Designing an antibody against a dinitrogenase iron-molybdenum cofactor biosynthesis domain-containing protein

Target sequence: MKIGLSAKSSSANAMVDDRFARGAVYVIYDTETKQYEFITPEELGAHGAGPKAIQLFAEKGVKVIVAPALGQNAYGAAQVAQIETYTQKNGTVEENINAYLNGTLEKITTPKG

Starting antibody Fv, numbered sequentially along VH and VL: VH: QVQLVQSGAEVKKPGSSVKVSCKASGGRVNRFAISWVRQAPGQGLEWMGWIHRAIDETNYAQKFQGRVIITADESSNTAYMELNSLKSEDTAVYYCAKLEYFPSSLAPGSASLYLDIWGQGTMVTVSS VL: DIVLTQTPLSLPVSLGDQASISCRSSQSLLGSYLLSFFHWYLQKPGQSPKLLIYKVSNRASGVPDRFSGSGSGTDFTLKISRVEAEDLGVYFCSQVDGSLRITFGAGTKLELK

Computed backbone of the complex, before any changes:
């Protein structure tokens, strides 16, 4: 299965980004291959960045997203795409992947408004 | 904190099967890995296998391949170990344990797998 | 297949003694990430095993600093600087191989003289 995050640079040792959709790099971890894919987001407009990020992750086959928070539109897009969402912890991409894999992340059930 | 509580002791005949349960609390079995380890009377520890339900991954010790089935049921929050074609040598205490699962590392010494939280054990006796 | 050989199998001590337990792997653990797959467990009489030392030398939560682990290559050592009554039991070394399979040593029984 695939897990999506945002990071400050293209590395599993990079810190997670505190802005989900407007982060520097999207990260996809594949639990079957144990490999990372890094995607530099294209220029996004002032609106719709959250749902566009969710759509990109859905197109890549992501089933789980780890994020700082999700606005109502991004959260709604994730629900429609059947993507589970979890609150990230302060730390690296790898630390957050391991936290998900060991069941220590909290599920997002309420969007931020 | 995660806690693991196992089913009660069982007495079985050779050739039959046993299914031991491991119920989690303080966490979800579909969110972390569960390992099974057995200990024959007066003997050491023998690893049997583990399951990580969320990533659909299982791993069995070669000795038990084909005889052991490890599963996890999300609705009951319970993991199971089934051992088939029982022999007297299968008489043991069977433990479940939460496997701390760090399978990949970009830095030397950061990847690891170890058993942190253990169930209380289930005695299975195989005798005619 | 990895075989872990513990010595001694029985270690009689007096309270306050220094104790040392060895574990030898049948395969070299000099690969940098394989060292992180070596651990020690303690099983006290009538109890389930408990994690004692992980990744060669890191004490698990609540483990007193009189316990120390060391080693490299094929040779690993657990030391207890001053044995207390609560330290009695069976000590198991453990290794995880590159296929993520777990092996245990036969155990060392620490017991009173």
């Amino acid at each position: 299965m695939k897990i999506g995050l945002s990071a400050k640079s293209s590395s599993a040792n990079a810190m997670v980004d505190d802005r989900f959709a407007r982060g520097a790099v999207y990260v996809i971890y594949d639990t079957e291959t144990k490999q990372y894919e890094f995607i530099t987001p294209e220029e996004l407009g002032a609106h719709g960045a959250g749902p566009k990020a969710i759509q990109l992750f859905a197109e890549k086959g992501v089933k789980v997203i780890v994020a700082p928070a999700l606005g109502q539109n991004a959260y709604g897009a994730a629900q429609v795409a059947q993507i589970e969402t979890y609150t990230q912890k302060n730390g690296t991409v790898e630390e957050n992947i391991n936290a998900y894999l060991n069941g220590t992340l909290e599920k997002i059930t309420t969007p931020k408004g | 904190q995660v806690q693991l509580v196992q089913s009660g002791a069982e007495v079985k005949k050779p050739g039959s099967s046993v299914k031991v349960s491991c119920k989690a609390s303080g966490g979800r079995v579909n969110r972390f890995a569960i390992s099974w380890v057995r200990q024959a009377p007066g003997q050491g520890l023998e690893w049997m296998g583990w399951i990580h339900r969320a990533i659909d991954e299982t791993n069995y010790a070669q000795k038990f391949q084909g005889r052991v089935i490890i599963t996890a049921d999300e609705s009951s929050n319970t993991a199971y170990m089934e051992l088939n074609s029982l022999k007297s040598e299968d008489t043991a205490v069977y433990y479940c344990a939460k496997l701390e699962y760090f399978p990949s590392s970009l830095a030397p010494g950061s990847a690891s797998l170890y058993l942190d939280i253990w169930g209380q054990g289930t005695m299975v006796t195989v005798s005619s | 297949d990895i075989v872990l050989t513990q010595t001694p199998l029985s270690l009689p001590v007096s309270l306050g003694d220094q104790a040392s337990i060895s574990c030898r792997s049948s395969q070299s653990l000099l690969g940098s990430y394989l060292l992180s797959f070596f651990h020690w467990y303690l099983q006290k009489p009538g109890q389930s095993p408990k994690l004692l030392i992980y990744k060669v030398s890191n004490r698990a939560s609540g483990v007193p600093d009189r316990f120390s682990g060391s080693g490299s290559g094929t040779d690993f050592t657990l030391k207890i600087s001053r044995v207390e009554a609560e330290d009695l039991g069976v000590y198991f070394c453990s290794q995880v191989d590159g296929s993520l399979r777990i092996t245990f040593g036969a155990g060392t029984k620490l017991e009173l003289k």

Every structure and effect described here is predicted, and none is measured.

Problem: VH Glu100, in CDR-H3, only grazes target Asn102. What does Glu100→Ile do?

Solution: It is predicted to boost binding, and this variant becomes the template, the best design so far, on which further changes are made. Ile100 packs against target Asn102, suggesting that a branched, uncharged side chain fits here better than a carboxylate.

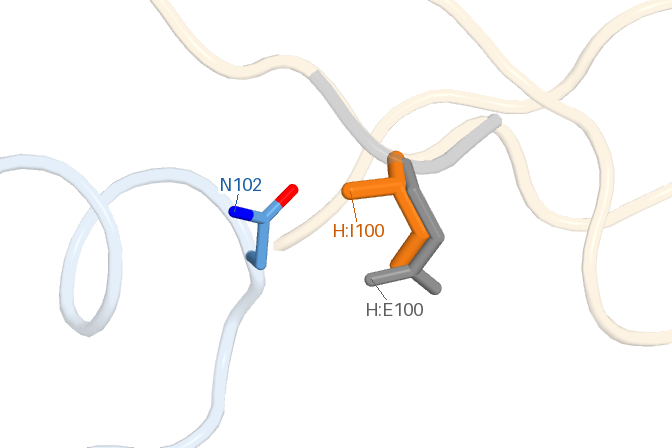
VH Glu100→Ile beside target Asn102, with the old side chain gray, the new one orange and the target blue. The close-ups each come from a single predicted structure, whose polar contacts are dashed; only those that persist from model to model count as bonds in the text.

Problem: VH Arg31, in CDR-H1, packs against and hydrogen-bonds with target Tyr86, Tyr100 and Gly103. VH Ile55 rests on target Met1 and Thr31, and VH Lys98 hydrogen-bonds to the backbone of target Asn102. How does Arg31→Lys/Ile55→Val/Lys98→Glu fare?

Solution: Predicted affinity decreases sharply, and the template stays. The variant cannot be placed reliably on the target. Losing arginine's broad hydrogen-bonding group, shortening the isoleucine or reversing a charge could each contribute.

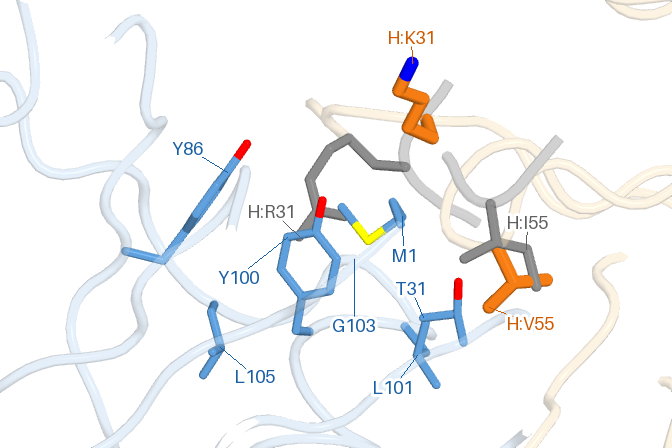
VH Arg31→Lys/Ile55→Val overlaid on the template's pose, with target Met1, Thr31, Tyr86, Tyr100 and Gly103.

Problem: VH Ile55 and Lys98 make those same contacts, while VH Ser110 brushes target Lys34. What follows from Ile55→Thr/Lys98→Pro/Ser110→Gly?

Solution: The calculation strongly disfavors the set, which is dropped. No dependable binding position emerges. Threonine may weaken nonpolar packing, and proline and glycine may reshape CDR-H3, but the trial cannot separate these effects.

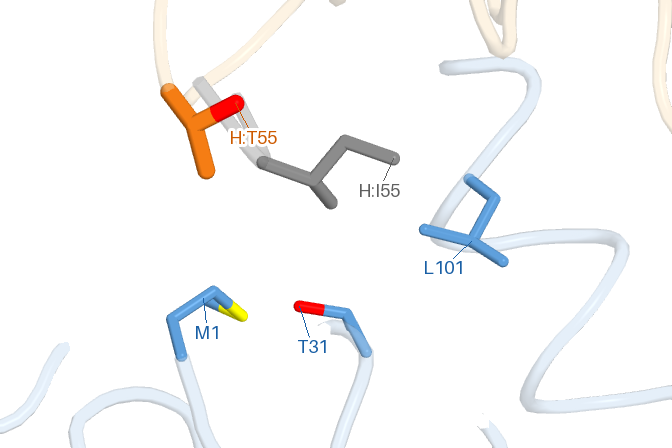
VH Ile55→Thr overlaid on the template's pose, with target Met1, Thr31 and Leu101.

Problem: VH Leu99, in CDR-H3, has only faint contact with target Asn102. What happens with Leu99→Lys?

Solution: The variant is far less likely to bind, by the model, so leucine stays. The complex's arrangement becomes uncertain. So faint a contact hardly explains this; leucine may support the loop in a way that charged lysine cannot.

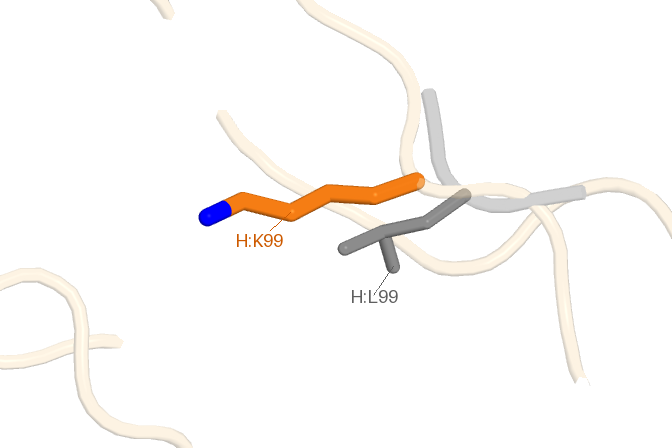
VH Leu99→Lys, with no target residue near enough to draw.

Problem: VH Ile55 lies against target Met1 and Thr31, and VH Glu57 forms a salt bridge with target Lys34. VH Tyr101 packs against target Leu101 and hydrogen-bonds to target Lys34 and, through its own backbone, Asn102. What does Ile55→Arg/Glu57→Asp/Tyr101→His bring?

Solution: The predicted effect is strongly negative, and the template is kept. New contacts cannot be assigned with confidence. A charge in a nonpolar contact, a shorter acid and a smaller ring are all possible causes.

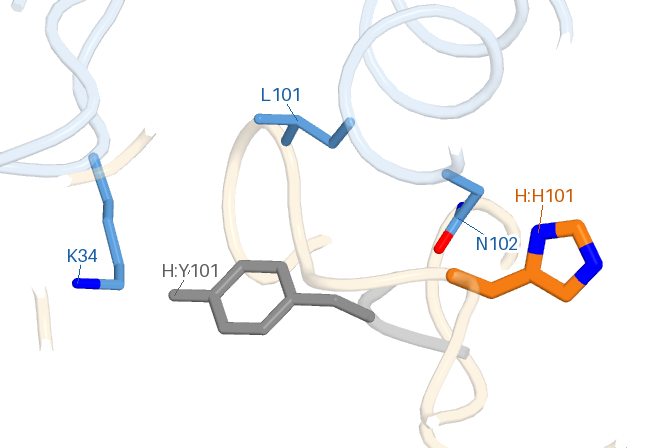
VH Tyr101→His overlaid on the template's pose, with target Lys34, Leu101 and Asn102.

Problem: VH Pro103, in CDR-H3, sits against target Tyr29 and Leu101. How does Pro103→Val compare?

Solution: Predicted affinity increases greatly, and valine joins the template. It keeps both contacts and adds a backbone hydrogen bond to target Asn98. Unlike proline, valine has a backbone NH and more freedom to turn, which may allow this bond. Elsewhere, VH Tyr101 gains packing against target Lys34, while VH Lys98 loses its bond to target Asn102, so that bond appears dispensable.

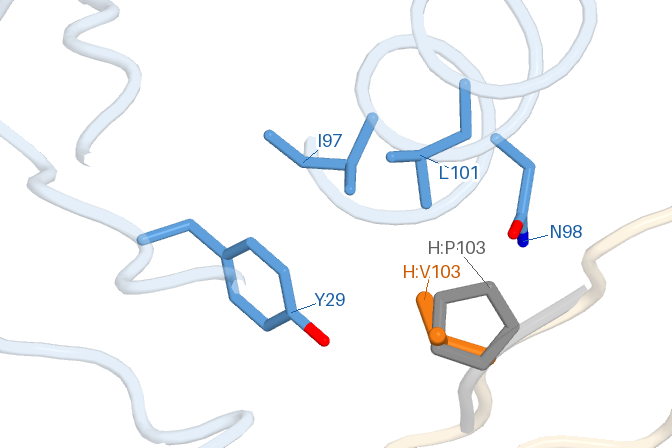
VH Pro103→Val among target Tyr29, Ile97, Asn98 and Leu101.

Problem: VH Gly109, in CDR-H3, skims target Thr33, Lys34 and Gln35. What is the effect of Gly109→Asp?

Solution: It is predicted to diminish binding greatly, so glycine remains. Aspartate touches the same residues just as lightly, forming no salt bridge, and VH Tyr101 loses its hydrogen bond and packing with target Lys34. The loop may need glycine's small size or flexibility here.

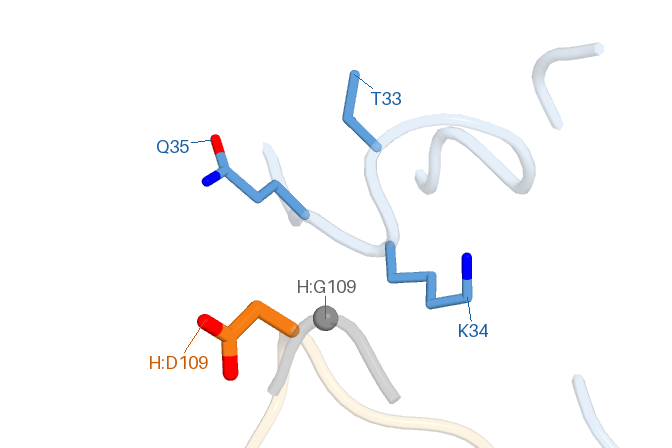
VH Gly109→Asp near target Thr33, Lys34 and Gln35.

Problem: VL Gly31, in CDR-L1, makes no consistent contact with the target. What does Gly31→Ser do?

Solution: Predicted affinity is about the same, and the template stands. Serine finds no lasting contact either, which probably explains the result.

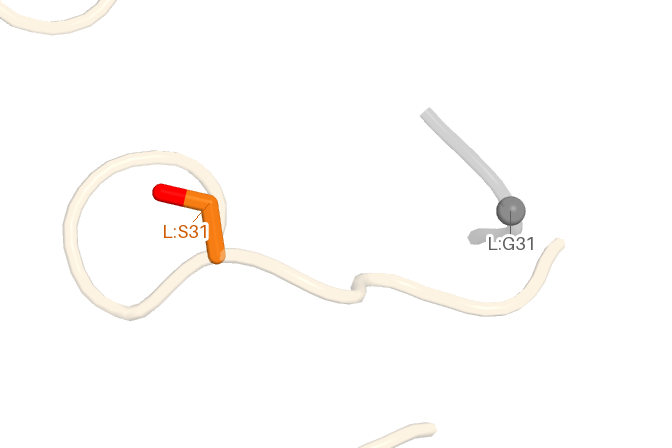
VL Gly31→Ser, with the old binder overlaid on the new pose and no target residue near enough to draw.

Problem: VH Ser104, in CDR-H3, lightly touches target Glu94, while VH Thr58 and Leu115 have no regular target partner. How does Thr58→Ser/Ser104→Asp/Leu115→Phe fare?

Solution: The set is favored by the calculation, and all three changes enter the template. Ser58 and Phe115 still lack steady contacts, and Asp104 sits near the like charge of target Glu94, normally a liability. VH Arg31 gains packing with target Tyr100 and a hydrogen bond to its backbone, while losing one to the backbone of target Leu105. VH Ile55 now reaches target Leu101, and VH Tyr101 loses its bond and packing with target Lys34. The gain may come from this rearrangement, but no single change can be credited.

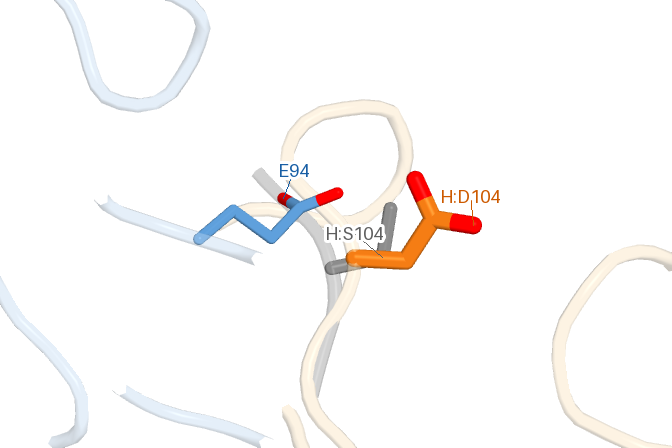
VH Ser104→Asp beside target Glu94.

Problem: VH Ser105, in CDR-H3, hydrogen-bonds to target Asn13 and Glu94, and its backbone also bonds to that glutamate. What happens with Ser105→Gly?

Solution: The predicted effect is neutral, and serine is kept. Glycine retains only the backbone bond, which suggests that the hydroxyl's bonds add little.

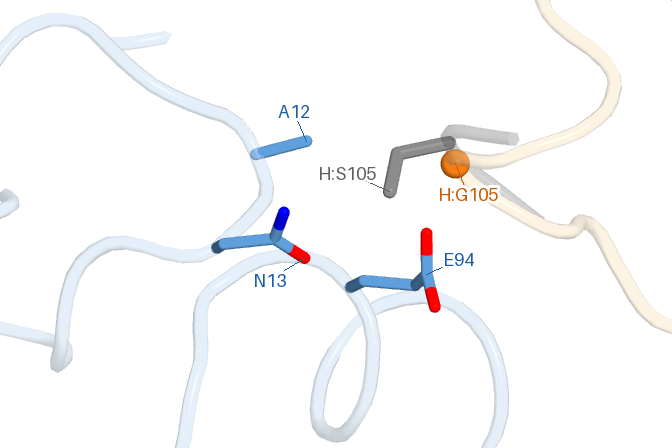
VH Ser105→Gly with target Ala12, Asn13 and Glu94.

Problem: VH Phe32, in CDR-H1, leans on target Asn102. How does Phe32→Ile compare?

Solution: The variant is about as likely to bind, by the model, and is not adopted. Isoleucine only grazes target Asn102 and Gly103, so the ring's packing seems inessential.

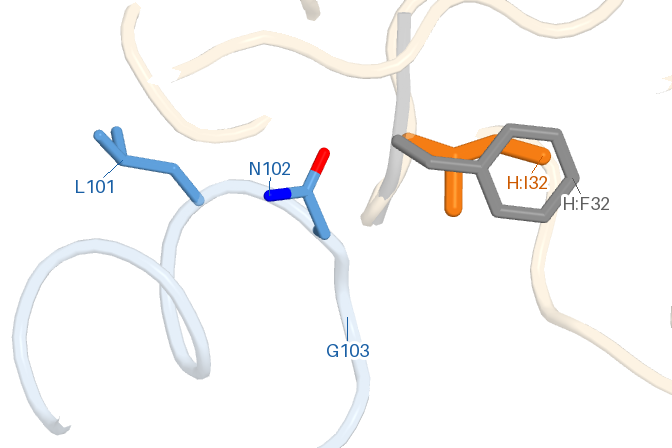
VH Phe32→Ile with target Leu101, Asn102 and Gly103.

Problem: VH Ser110, in CDR-H3, brushes target Lys34. What follows from Ser110→Tyr?

Solution: The calculation has no clear preference, so serine stays. Tyrosine makes the same marginal contact, and its ring apparently finds nothing more to engage.

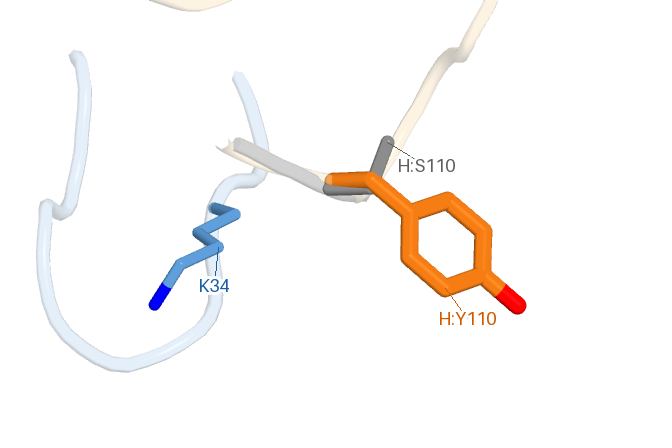
VH Ser110→Tyr near target Lys34.

Problem: VH Ala54, in CDR-H2, just reaches target Met1 and Tyr100. VH Tyr101 packs against target Leu101 and bonds through its backbone to target Asn102, and VH Ala111 rests on target Lys34. What does Ala54→Tyr/Tyr101→Leu/Ala111→Gly do?

Solution: Predicted affinity decreases steeply, leaving the template unchanged. The model settles on no trustworthy complex. Crowding at VH position 54, or lost packing at 101 or 111, could be responsible.

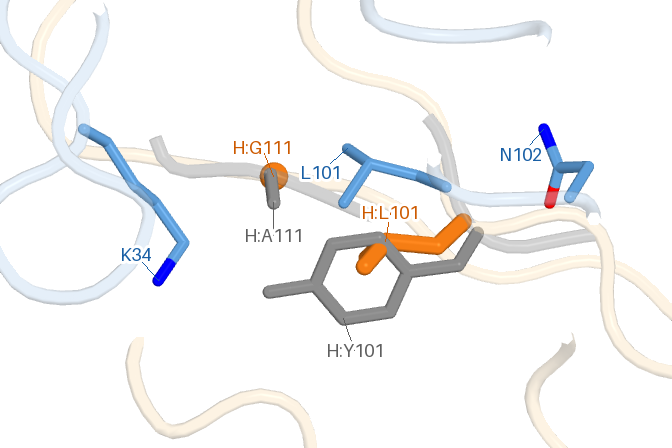
VH Tyr101→Leu/Ala111→Gly overlaid on the template's pose, with target Lys34, Leu101 and Asn102.

Problem: VH Glu57, in CDR-H2, forms a salt bridge with target Lys34. What is the effect of Glu57→Tyr?

Solution: It is predicted to diminish binding, and glutamate is retained. Tyrosine makes no stable target contact, so the lost charge pair is the likely cause.

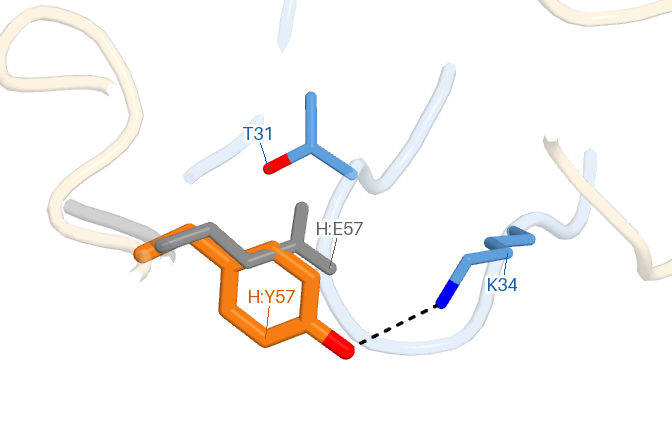
VH Glu57→Tyr with target Thr31 and Lys34.

The best design overall carries VH Thr58→Ser/Glu100→Ile/Pro103→Val/Ser104→Asp/Leu115→Phe, with VL unchanged. The calculation strongly favors it over the start and models its interface with confidence.

Final sequence: VH: QVQLVQSGAEVKKPGSSVKVSCKASGGRVNRFAISWVRQAPGQGLEWMGWIHRAIDESNYAQKFQGRVIITADESSNTAYMELNSLKSEDTAVYYCAKLIYFVDSLAPGSASLYFDIWGQGTMVTVSS VL: DIVLTQTPLSLPVSLGDQASISCRSSQSLLGSYLLSFFHWYLQKPGQSPKLLIYKVSNRASGVPDRFSGSGSGTDFTLKISRVEAEDLGVYFCSQVDGSLRITFGAGTKLELK

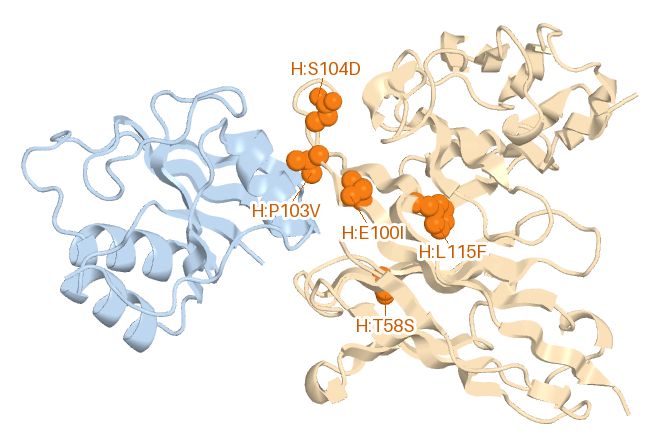
The whole final complex, with the target pale blue, the binder pale orange and the side chains that differ from the start as orange spheres.

The predictions favor a binder whose VH loops gather around the target helix bearing Glu94, Asn98, Leu101 and Asn102. The clearest preferences are a branched nonpolar residue at VH 100 against target Asn102, valine at VH 103 with its backbone free to bond to target Asn98, and glutamate at VH 57 opposite target Lys34. VH Ser58, Asp104 and Phe115 are supported only as a group.

Other modelled contacts come from VH Arg31 on target Tyr86, Tyr100 and Gly103, nonpolar VH Ile55 on target Met1, Thr31 and Leu101, aromatic VH Tyr101 and hydrogen-bonding His52 at target Leu101, and small VH Ala111 on target Lys34. None of these is changed alone, so their individual needs remain uncertain.

The predictions tolerate the changes tried singly at VH 32, 105 and 110 and VL 31. They argue against putting lysine in place of VH Leu99 or aspartate in place of VH Gly109, giving up the salt bridge to target Lys34, and replacing several contacting residues at once.